Side-chain changes in a minibinder against a helix-turn-helix protein

The target is a helix-turn-helix domain-containing protein from Bacillaceae, and the sequence shown may be just one domain of it.

Target sequence: MKNITERKENKATHEEVFHRVHLSFYTSGLAKELGATKTHILFAIASYMDEEGKCFPTHLQLSERTGISDKSIGKHVRELINFRINGKPILFAEKYPTKAGNFNYVYKILPLSQLSKFGEKGIVEKIDPPKTKSEEAEISELERALAKLG

The binder has 64 residues arranged in three helices.

Starting binder: MYEMFNKMDQALDEGADKMSPELKMAMGEYVDISLYYINYGYLSERDERRLRELFRKIIRLLNQ

Modelled complex:
Amino acid sequence: MKNITERKENKATHEEVFHRVHLSFYTSGLAKELGATKTHILFAIASYMDEEGKCFPTHLQLSERTGISDKSIGKHVRELINFRINGKPILFAEKYPTKAGNFNYVYKILPLSQLSKFGEKGIVEKIDPPKTKSEEAEISELERALAKLG
Amino acid sequence: MYEMFNKMDQALDEGADKMSPELKMAMGEYVDISLYYINYGYLSERDERRLRELFRKIIRLLNQ
């Protein structure tokens, strides 16, 4: 009898347990602009969502679900955070300290990342404005200083 | 802003073991403020000053 209850809980959502991907994600060209790797990671992030669209998978958890290395996850997550459609982000992220002195991300997948809002004429932008000379100098200074860690 | 955020965030991800607690906290705060701008497209004058302060502190800590 308890097996029926446990099976029923697994089957209580006989309404399928899935995330829906609206056709316009593909027909708008968004999937092409994200590329296979970032699309895979975005959907892996989404697989951890609560009802409010918040989730906090670690890079290791994302690596395990996608098969993509930890280091590559970090790179592509940063690219997703910077990704824009019509000037608006598709993924919010915040960083919070852990007990071990490291940091975890908390993500929120935004309504604009939901397929009904991608629109067939959405302009996909990477927010990467031209750097000023001051910014270039600061980035170079940081890179030189970071080399001292290694 | 986005390239600086990427560099700071990557450094935290890959080099935290080599960082003092003070350096980690400073980089973490820089990343947090940067993410607010990245999320919302707005950065107050106070936050801009704080980012400049944090940048100088981070550079100082990396060079000691």
């Amino acid at each position: 009898m308890k097996n029926i209850t446990e099976r029923k809980e697994n089957k209580a959502t006989h309404e399928e347990v899935f995330h829906r991907v609206h056709l316009s994600f593909y027909t708008s060209g968004l999937a092409k602009e994200l590329g296979a790797t970032k699309t895979h990671i975005l959907f892996a992030i989404a697989s951890y969502m609560d009802e409010e669209g918040k989730c906090f998978p670690t890079h290791l958890q994302l690596s395990e679900r996608t098969g993509i290395s930890d280091k590559s996850i970090g790179k592509h997550v940063r690219e997703l955070i910077n990704f824009r459609i019509n000037g608006k982000p598709i993924l919010f992220a915040e960083k919070y300290p852990t007990k071990a002195g490291n940091f975890n991300y908390v993500y929120k997948i935004l309504p604009l990342s939901q397929l009904s809002k991608f629109g067939e004429k959405g302009i996909v932008e990477k927010i990467d404005p031209p750097k000023t000379k001051s910014e270039e100098a600061e980035i170079s200074e940081l890179e030189r200083a970071l080399a001292k860690l290694g | 802003m986005y390239e600086m955020f990427n560099k700071m965030d990557q450094a935290l991800d890959e080099g935290a073991d080599k960082m003092s607690p003070e350096l980690k906290m400073a980089m973490g705060e820089y990343v947090d403020i940067s993410l607010y701008y990245i999320n919302y497209g707005y950065l107050s004058e106070r936050d801009e000053r704080r980012l400049r302060e944090l940048f100088r502190k981070i550079i100082r800590l990396l060079n000691q």

The site spans a target helix bearing Arg78, Ile81 and Asn82, strands that include Phe92, Lys95 and Tyr105, a loop around Ile127, and a final helix mixing glutamates with leucines. All structures and effects on binding described here are inferred by computation, not observed.

1. Binder Glu3 changes to Asp, Lys24 to Tyr and Phe55 to Leu. Glu3 in the first helix touches target Ile139, Lys24 in the second hydrogen-bonds to the target's Gly101 backbone, and Phe55 in the third meets target Glu138. The set is expected to hurt greatly, so the starting design stays. No reliable complex is predicted, perhaps because all three helices are disturbed together.

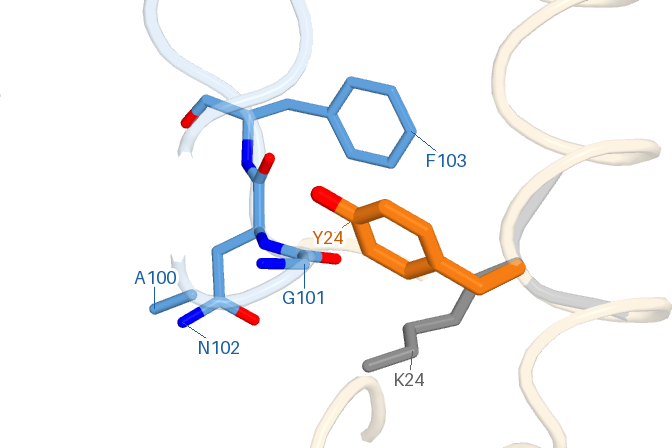
Lys24 to Tyr, overlaid on the earlier pose near target Gly101 and Phe103, with the old side chain gray, the new one orange and target residues blue. The close-ups each come from a single predicted structure, whose polar contacts are dashed; the description keeps to bonds found in a majority of the models.

2. Binder Phe5 changes to Ile, Gly28 to Trp and Asn39 to Trp. Phe5 lies against target Arg78, Gly28 grazes target Phe103, and Asn39 touches target Phe92 while hydrogen-bonding to the neighboring Ala93 backbone. By the score, the variant is inferior and is dropped. Its placement is uncertain, and two bulky tryptophans may crowd the target's strands.

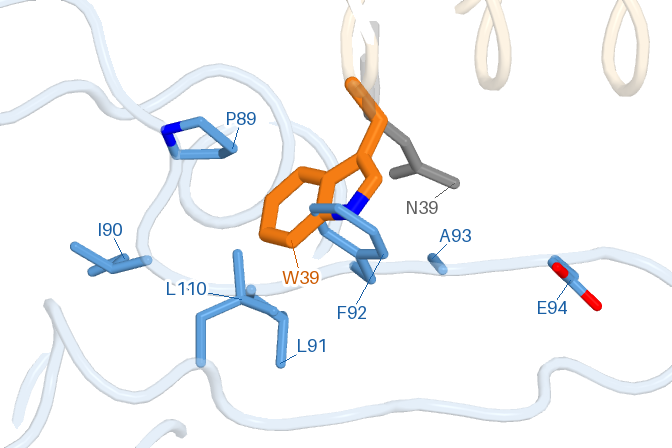
Asn39 to Trp, overlaid on the earlier pose near target Phe92 and Ala93.

3. Binder Glu14 changes to Tyr, Ile38 to Lys and Tyr40 to Asn. The old residues touch target Lys71, Ile81 and Phe92, respectively. These changes are expected to hurt and are not kept. No dependable pose emerges, though losing nonpolar surface beside target Ile81 and Phe92 is a plausible cause.

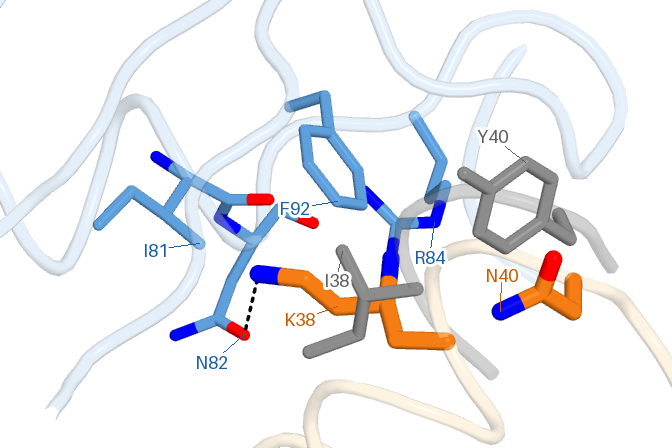
Ile38 to Lys and Tyr40 to Asn, near target Ile81, Arg84 and Phe92.

4. Binder Asp13 changes to Glu and Met27 to Arg. Asp13 forms salt bridges with target Arg78 and Lys95, while Met27 brushes target Leu146. The pair is far inferior by the score and is discarded. The complex becomes uncertain: a longer acid may misalign the bridges, or arginine may suit its nonpolar neighbor poorly.

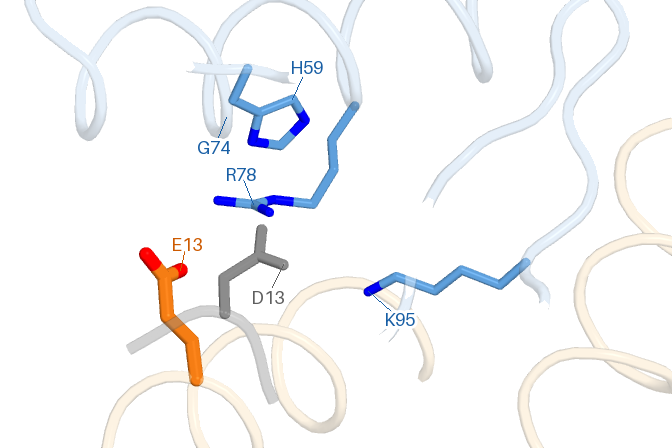
Asp13 to Glu, overlaid on the earlier pose near target Arg78 and Lys95.

5. Binder Asp9 changes to Glu, Gly28 to Ala and Leu62 to His. Asp9 pairs with target Arg78 and Lys95 and hydrogen-bonds to target Tyr105. Gly28 skims target Phe103, and Leu62 rests against target Ala145, Leu146 and Leu149. The combination is expected to hurt badly and is rejected. No firm pose is found, possibly because glutamate overreaches or polar histidine fits poorly among the leucines.

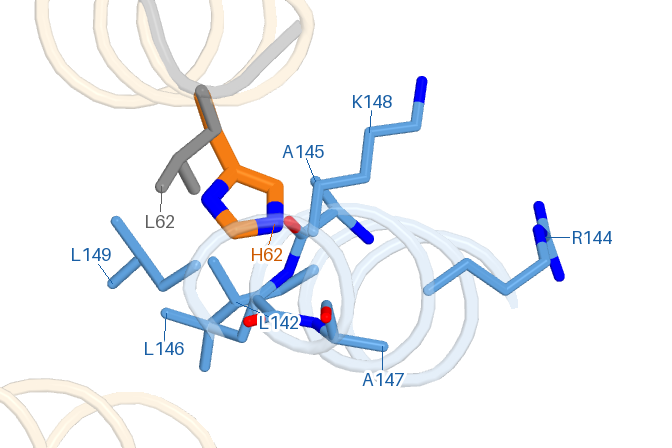
Leu62 to His, overlaid on the earlier pose near target Ala145, Leu146 and Leu149.

6. Binder Asn6 changes to Asp and Lys24 to His. Asn6 touches target Arg78 and hydrogen-bonds to target Asn82, while Lys24 reaches the target's Gly101 backbone. The score marks this variant as much inferior, and it is set aside. Its pose is unresolved. Aspartate cannot donate a side-chain hydrogen bond and histidine has less reach than lysine, so either could be responsible.

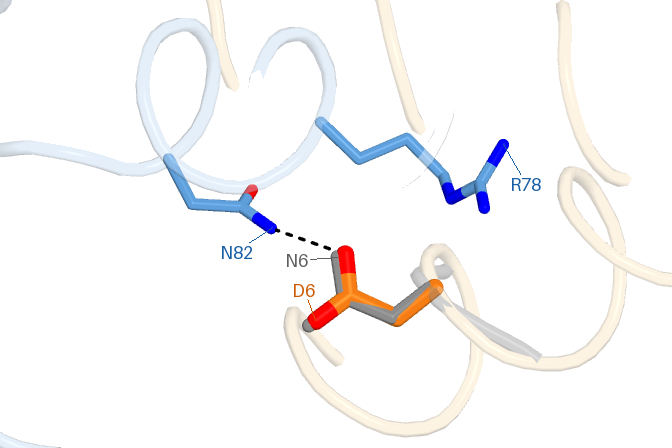
Asn6 to Asp, near target Arg78 and Asn82.

7. Binder Tyr2 changes to Phe and Gln10 to Phe. Tyr2 contacts target Asn82 and Ile127, and Gln10 contacts target Arg78. The result is about level by the score, so the starting design remains. Both new rings keep the old partners, and binder Asp9 gains packing against target Tyr105. The tyrosine hydroxyl and glutamine amide appear dispensable here.

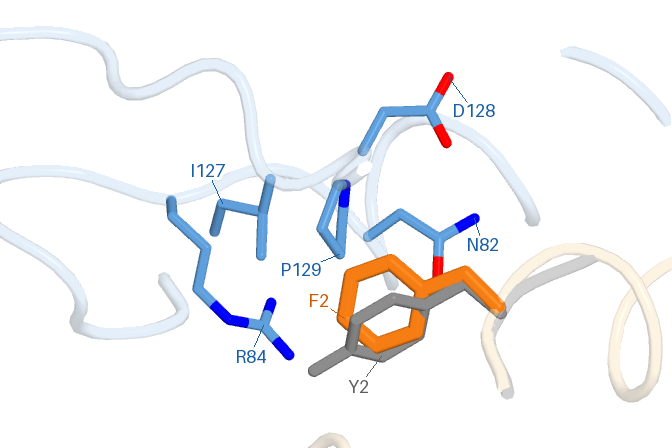
Tyr2 to Phe, near target Asn82, Ile127 and Asp128.

8. Binder Tyr2 changes to Phe and Ala11 to Gly. Tyr2 lies beside target Asn82 and Ile127, and Ala11 beside target Leu146. The pair is expected to help, and it is carried forward as the best design so far. Phe2 keeps only target Asn82, Gly11 hardly reaches target Leu146, and binder Asp9 and Leu35 gain packing against target Tyr105. Removing a methyl group may let the binder settle differently, but the contacts do not clearly explain the gain.

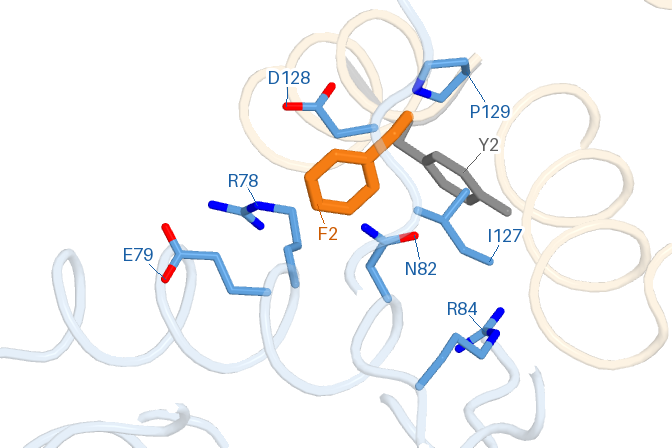
Tyr2 to Phe, near target Arg78, Asn82 and Ile127.

9. Binder Phe5 changes to Ile, Leu12 to Tyr and Ile38 to Glu. Phe5 meets target Arg78, Leu12 meets target Phe103, and the Ile38 backbone hydrogen-bonds to target Arg84. This variant is far inferior by the score and goes no further. It cannot be placed reliably. As in trial 2, isoleucine removes the flat ring beside the target's arginine, though neither trial isolates that change.

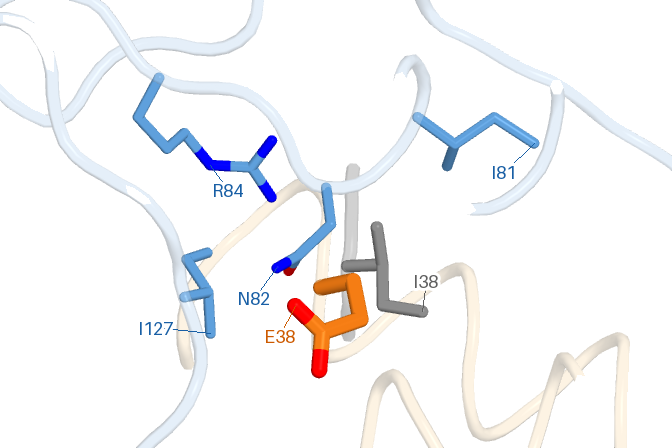
Ile38 to Glu, overlaid on the earlier pose near target Ile81 and Arg84.

10. Binder Gln10 changes to Glu, Gly15 to Leu and Ser34 to Ala. Gln10 touches target Arg78, Gly15 only grazes target Leu149, and Ser34 has no consistent target partner. Together they are expected to hurt severely, and none is kept. No trustworthy complex results, perhaps because leucine needs room that glycine did not.

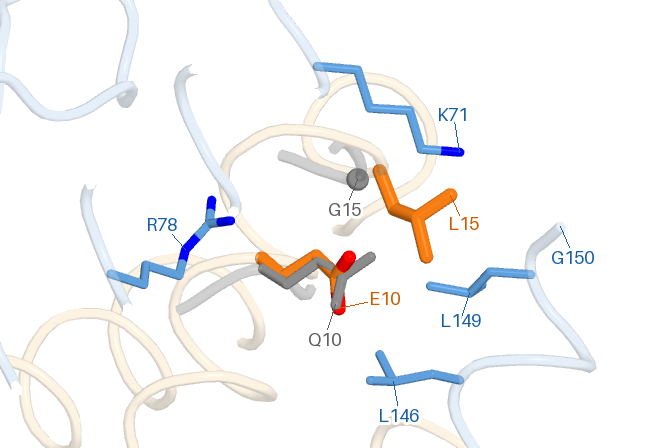
Gly15 to Leu and Gln10 to Glu, near target Arg78, Leu146 and Leu149.

11. Binder Glu14 changes to Lys and Phe55 to Tyr. Glu14 now just brushes target Lys71, while Phe55 lies against target Glu138. The score finds the pair greatly inferior, and it is dropped. With the pose in doubt, the possible causes include repulsion between the lysines and a hydroxyl that has no room.

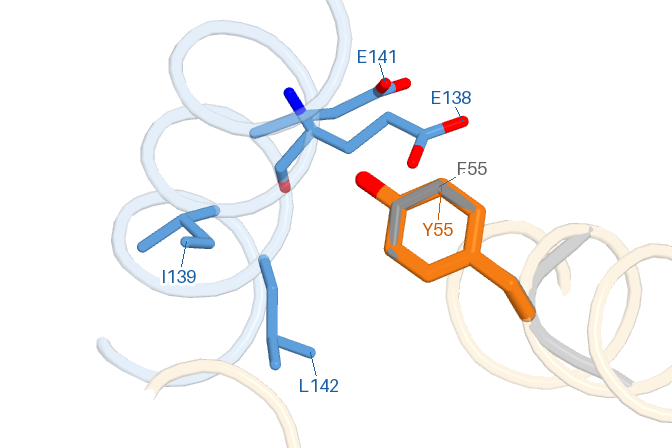
Phe55 to Tyr, overlaid on the earlier pose near target Glu138 and Leu142.

12. Binder Asn39 changes to Met and Phe55 to Lys. Asn39 contacts target Phe92 and the Ala93 backbone, and Phe55 contacts target Glu138. The changes are expected to hurt heavily and are discarded. No convincing pose remains. Methionine lacks the amide that bonds to the strand, and lysine may not replace a ring's packing, even near a glutamate.

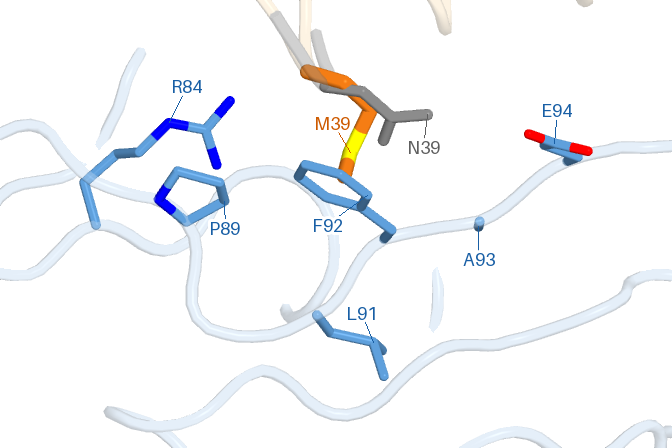
Asn39 to Met, overlaid on the earlier pose near target Phe92 and Ala93.

13. Binder Phe2 changes back to Tyr, Gln10 to Glu and Asp32 to Arg. Phe2 touches target Asn82, Gln10 touches target Arg78, and Asp32 scarcely meets target Lys95. Superior by the score, this becomes the best design so far, with all three changes kept. Tyr2 and Glu10 retain the same partners, while Arg32 lies along target Lys95. Its longer chain may add packing despite the like charge, and Glu10 may complement the target's positive patch. Since Glu10 is tolerated here, it probably does not explain trial 10 alone.

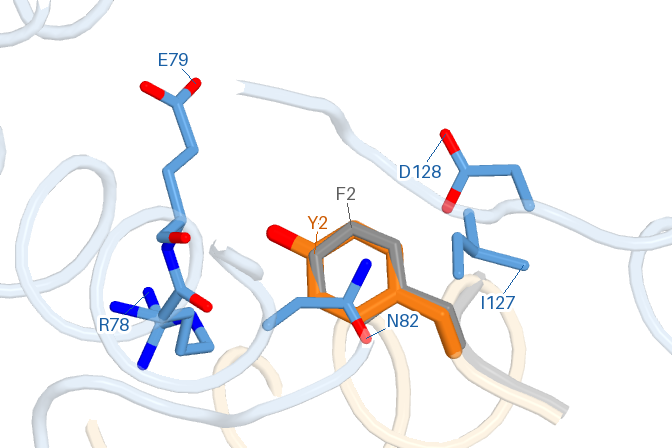
Phe2 to Tyr, near target Arg78, Glu79 and Asn82.

14. Binder Leu35 changes to Asn and Ile38 to Tyr, both in the second helix. Leu35 contacts target Ile81, Ala93, Glu94, Lys95 and Tyr105. Ile38 touches target Ile81 and bonds through its backbone to target Arg84. The pair is expected to help greatly and is adopted as the best design so far. Asn35 hydrogen-bonds to the target's Lys95 backbone and to target Tyr105. Tyr38 keeps the old contacts, reaches target Asn82 and Ile127, and hydrogen-bonds to target Asp128. Elsewhere, binder Tyr2, Phe5 and Asn6 gain contacts with target Asp128, Ile81 and Arg78, respectively, while binder Glu10 loses target Arg78. The amide probably satisfies polar groups that leucine could not, and the ring spans helix and loop, but their separate contributions are unknown.

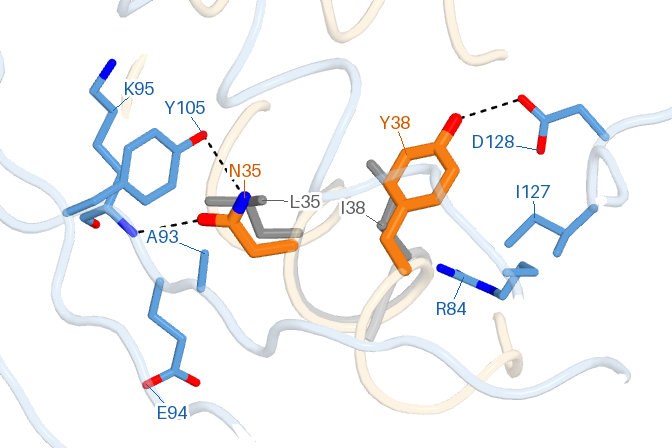
Leu35 to Asn and Ile38 to Tyr, near target Lys95, Tyr105, Ile127 and Asp128.

15. Binder Glu3 changes to Gly, Lys7 to Asp and Phe55 to Tyr. Glu3 now forms a salt bridge with target Lys131, Lys7 forms one with target Glu143, and Phe55 touches target Glu138. The set is expected to hurt sharply and is rejected. The pose is no longer dependable, plausibly because both bridges are removed and Asp7 faces a like charge.

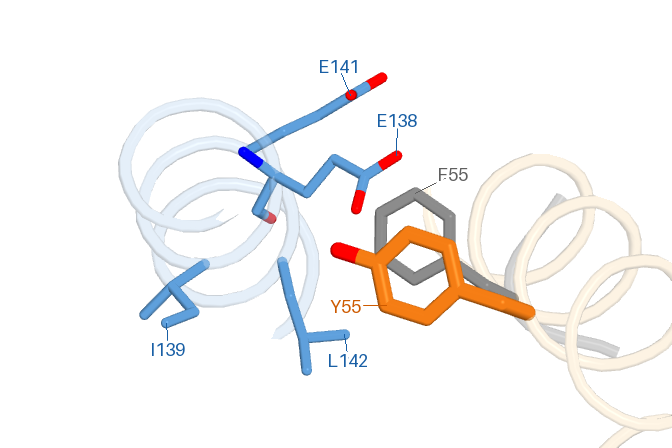
Phe55 to Tyr, overlaid on the earlier pose near target Glu138 and Glu141.

16. Binder Asp9 changes to Glu and Tyr38 back to Ile. Asp9 links target Arg78, Lys95 and Tyr105, while Tyr38 stretches from target Ile81 to Asp128. By the score the variant is far inferior, so it is not kept. No secure placement is found. Isoleucine served in earlier designs but cannot make tyrosine's side-chain hydrogen bond, and Glu9, as in trial 5, may be too long.

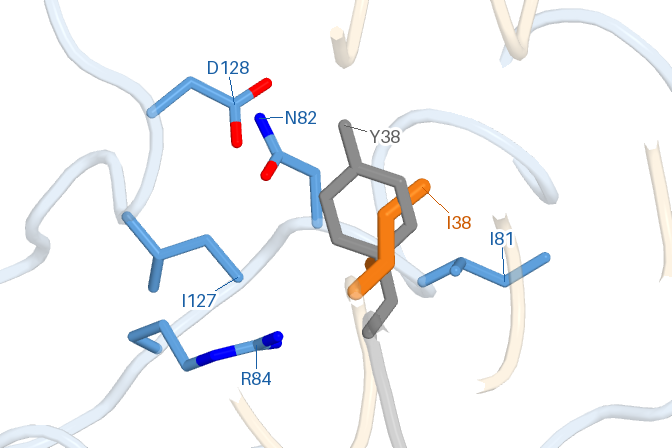
Tyr38 to Ile, overlaid on the earlier pose near target Ile81, Ile127 and Asp128.

17. Binder Phe5 changes to His and Glu14 to Tyr. Phe5 rests against target Arg78 and Ile81, and Glu14 lightly touches target Lys71. The pair is expected to hurt a great deal and is dropped. The complex is again uncertain. Histidine offers less nonpolar surface, and tyrosine removes a negative charge near the target's lysine.

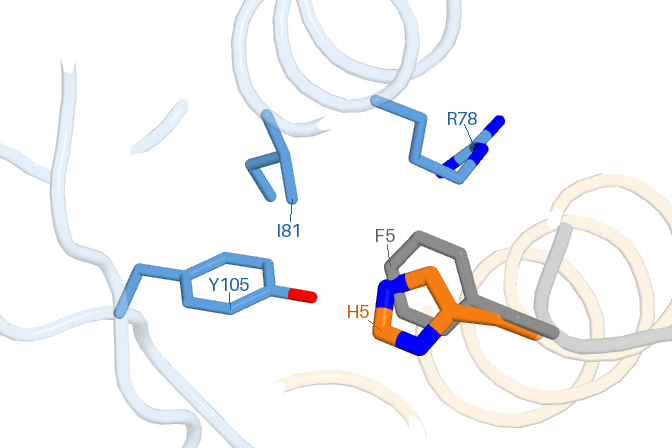
Phe5 to His, overlaid on the earlier pose near target Arg78, Ile81 and Tyr105.

The best design overall comes from trial 14. It is far superior to the start by the score, and its interface is predicted with confidence. It carries Gln10 to Glu, Ala11 to Gly, Asp32 to Arg, Leu35 to Asn and Ile38 to Tyr.

Final binder: MYEMFNKMDEGLDEGADKMSPELKMAMGEYVRISNYYYNYGYLSERDERRLRELFRKIIRLLNQ

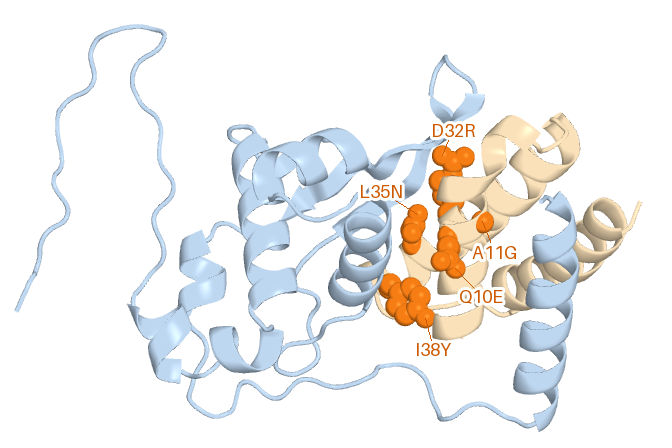
The final complex, with the target pale blue, the binder pale orange and side chains that differ from the start as orange spheres.

The predictions favor short acids at binder positions 9 and 13, facing target Arg78 and Lys95, with Phe5 and Asn6 alongside. Along the target's strands they favor hydrogen-bonding side chains at binder Asn35, Asn39 and Lys24, and binder Tyr38 reaching to the Asp128 loop. The target's final helix suits nonpolar binder residues such as Met8, Phe55, Ile59 and Leu62, flanked by salt bridges from binder Glu3 and Lys7. Binder positions 2 and 10 tolerate some variety.

Because every trial combines changes, the cautions are tentative. The predictions argue against lengthening the two aspartates, replacing binder Phe5 or Phe55, enlarging the glycines at binder positions 15 and 28, putting a charge at position 38, or reversing the charge that faces target Glu143.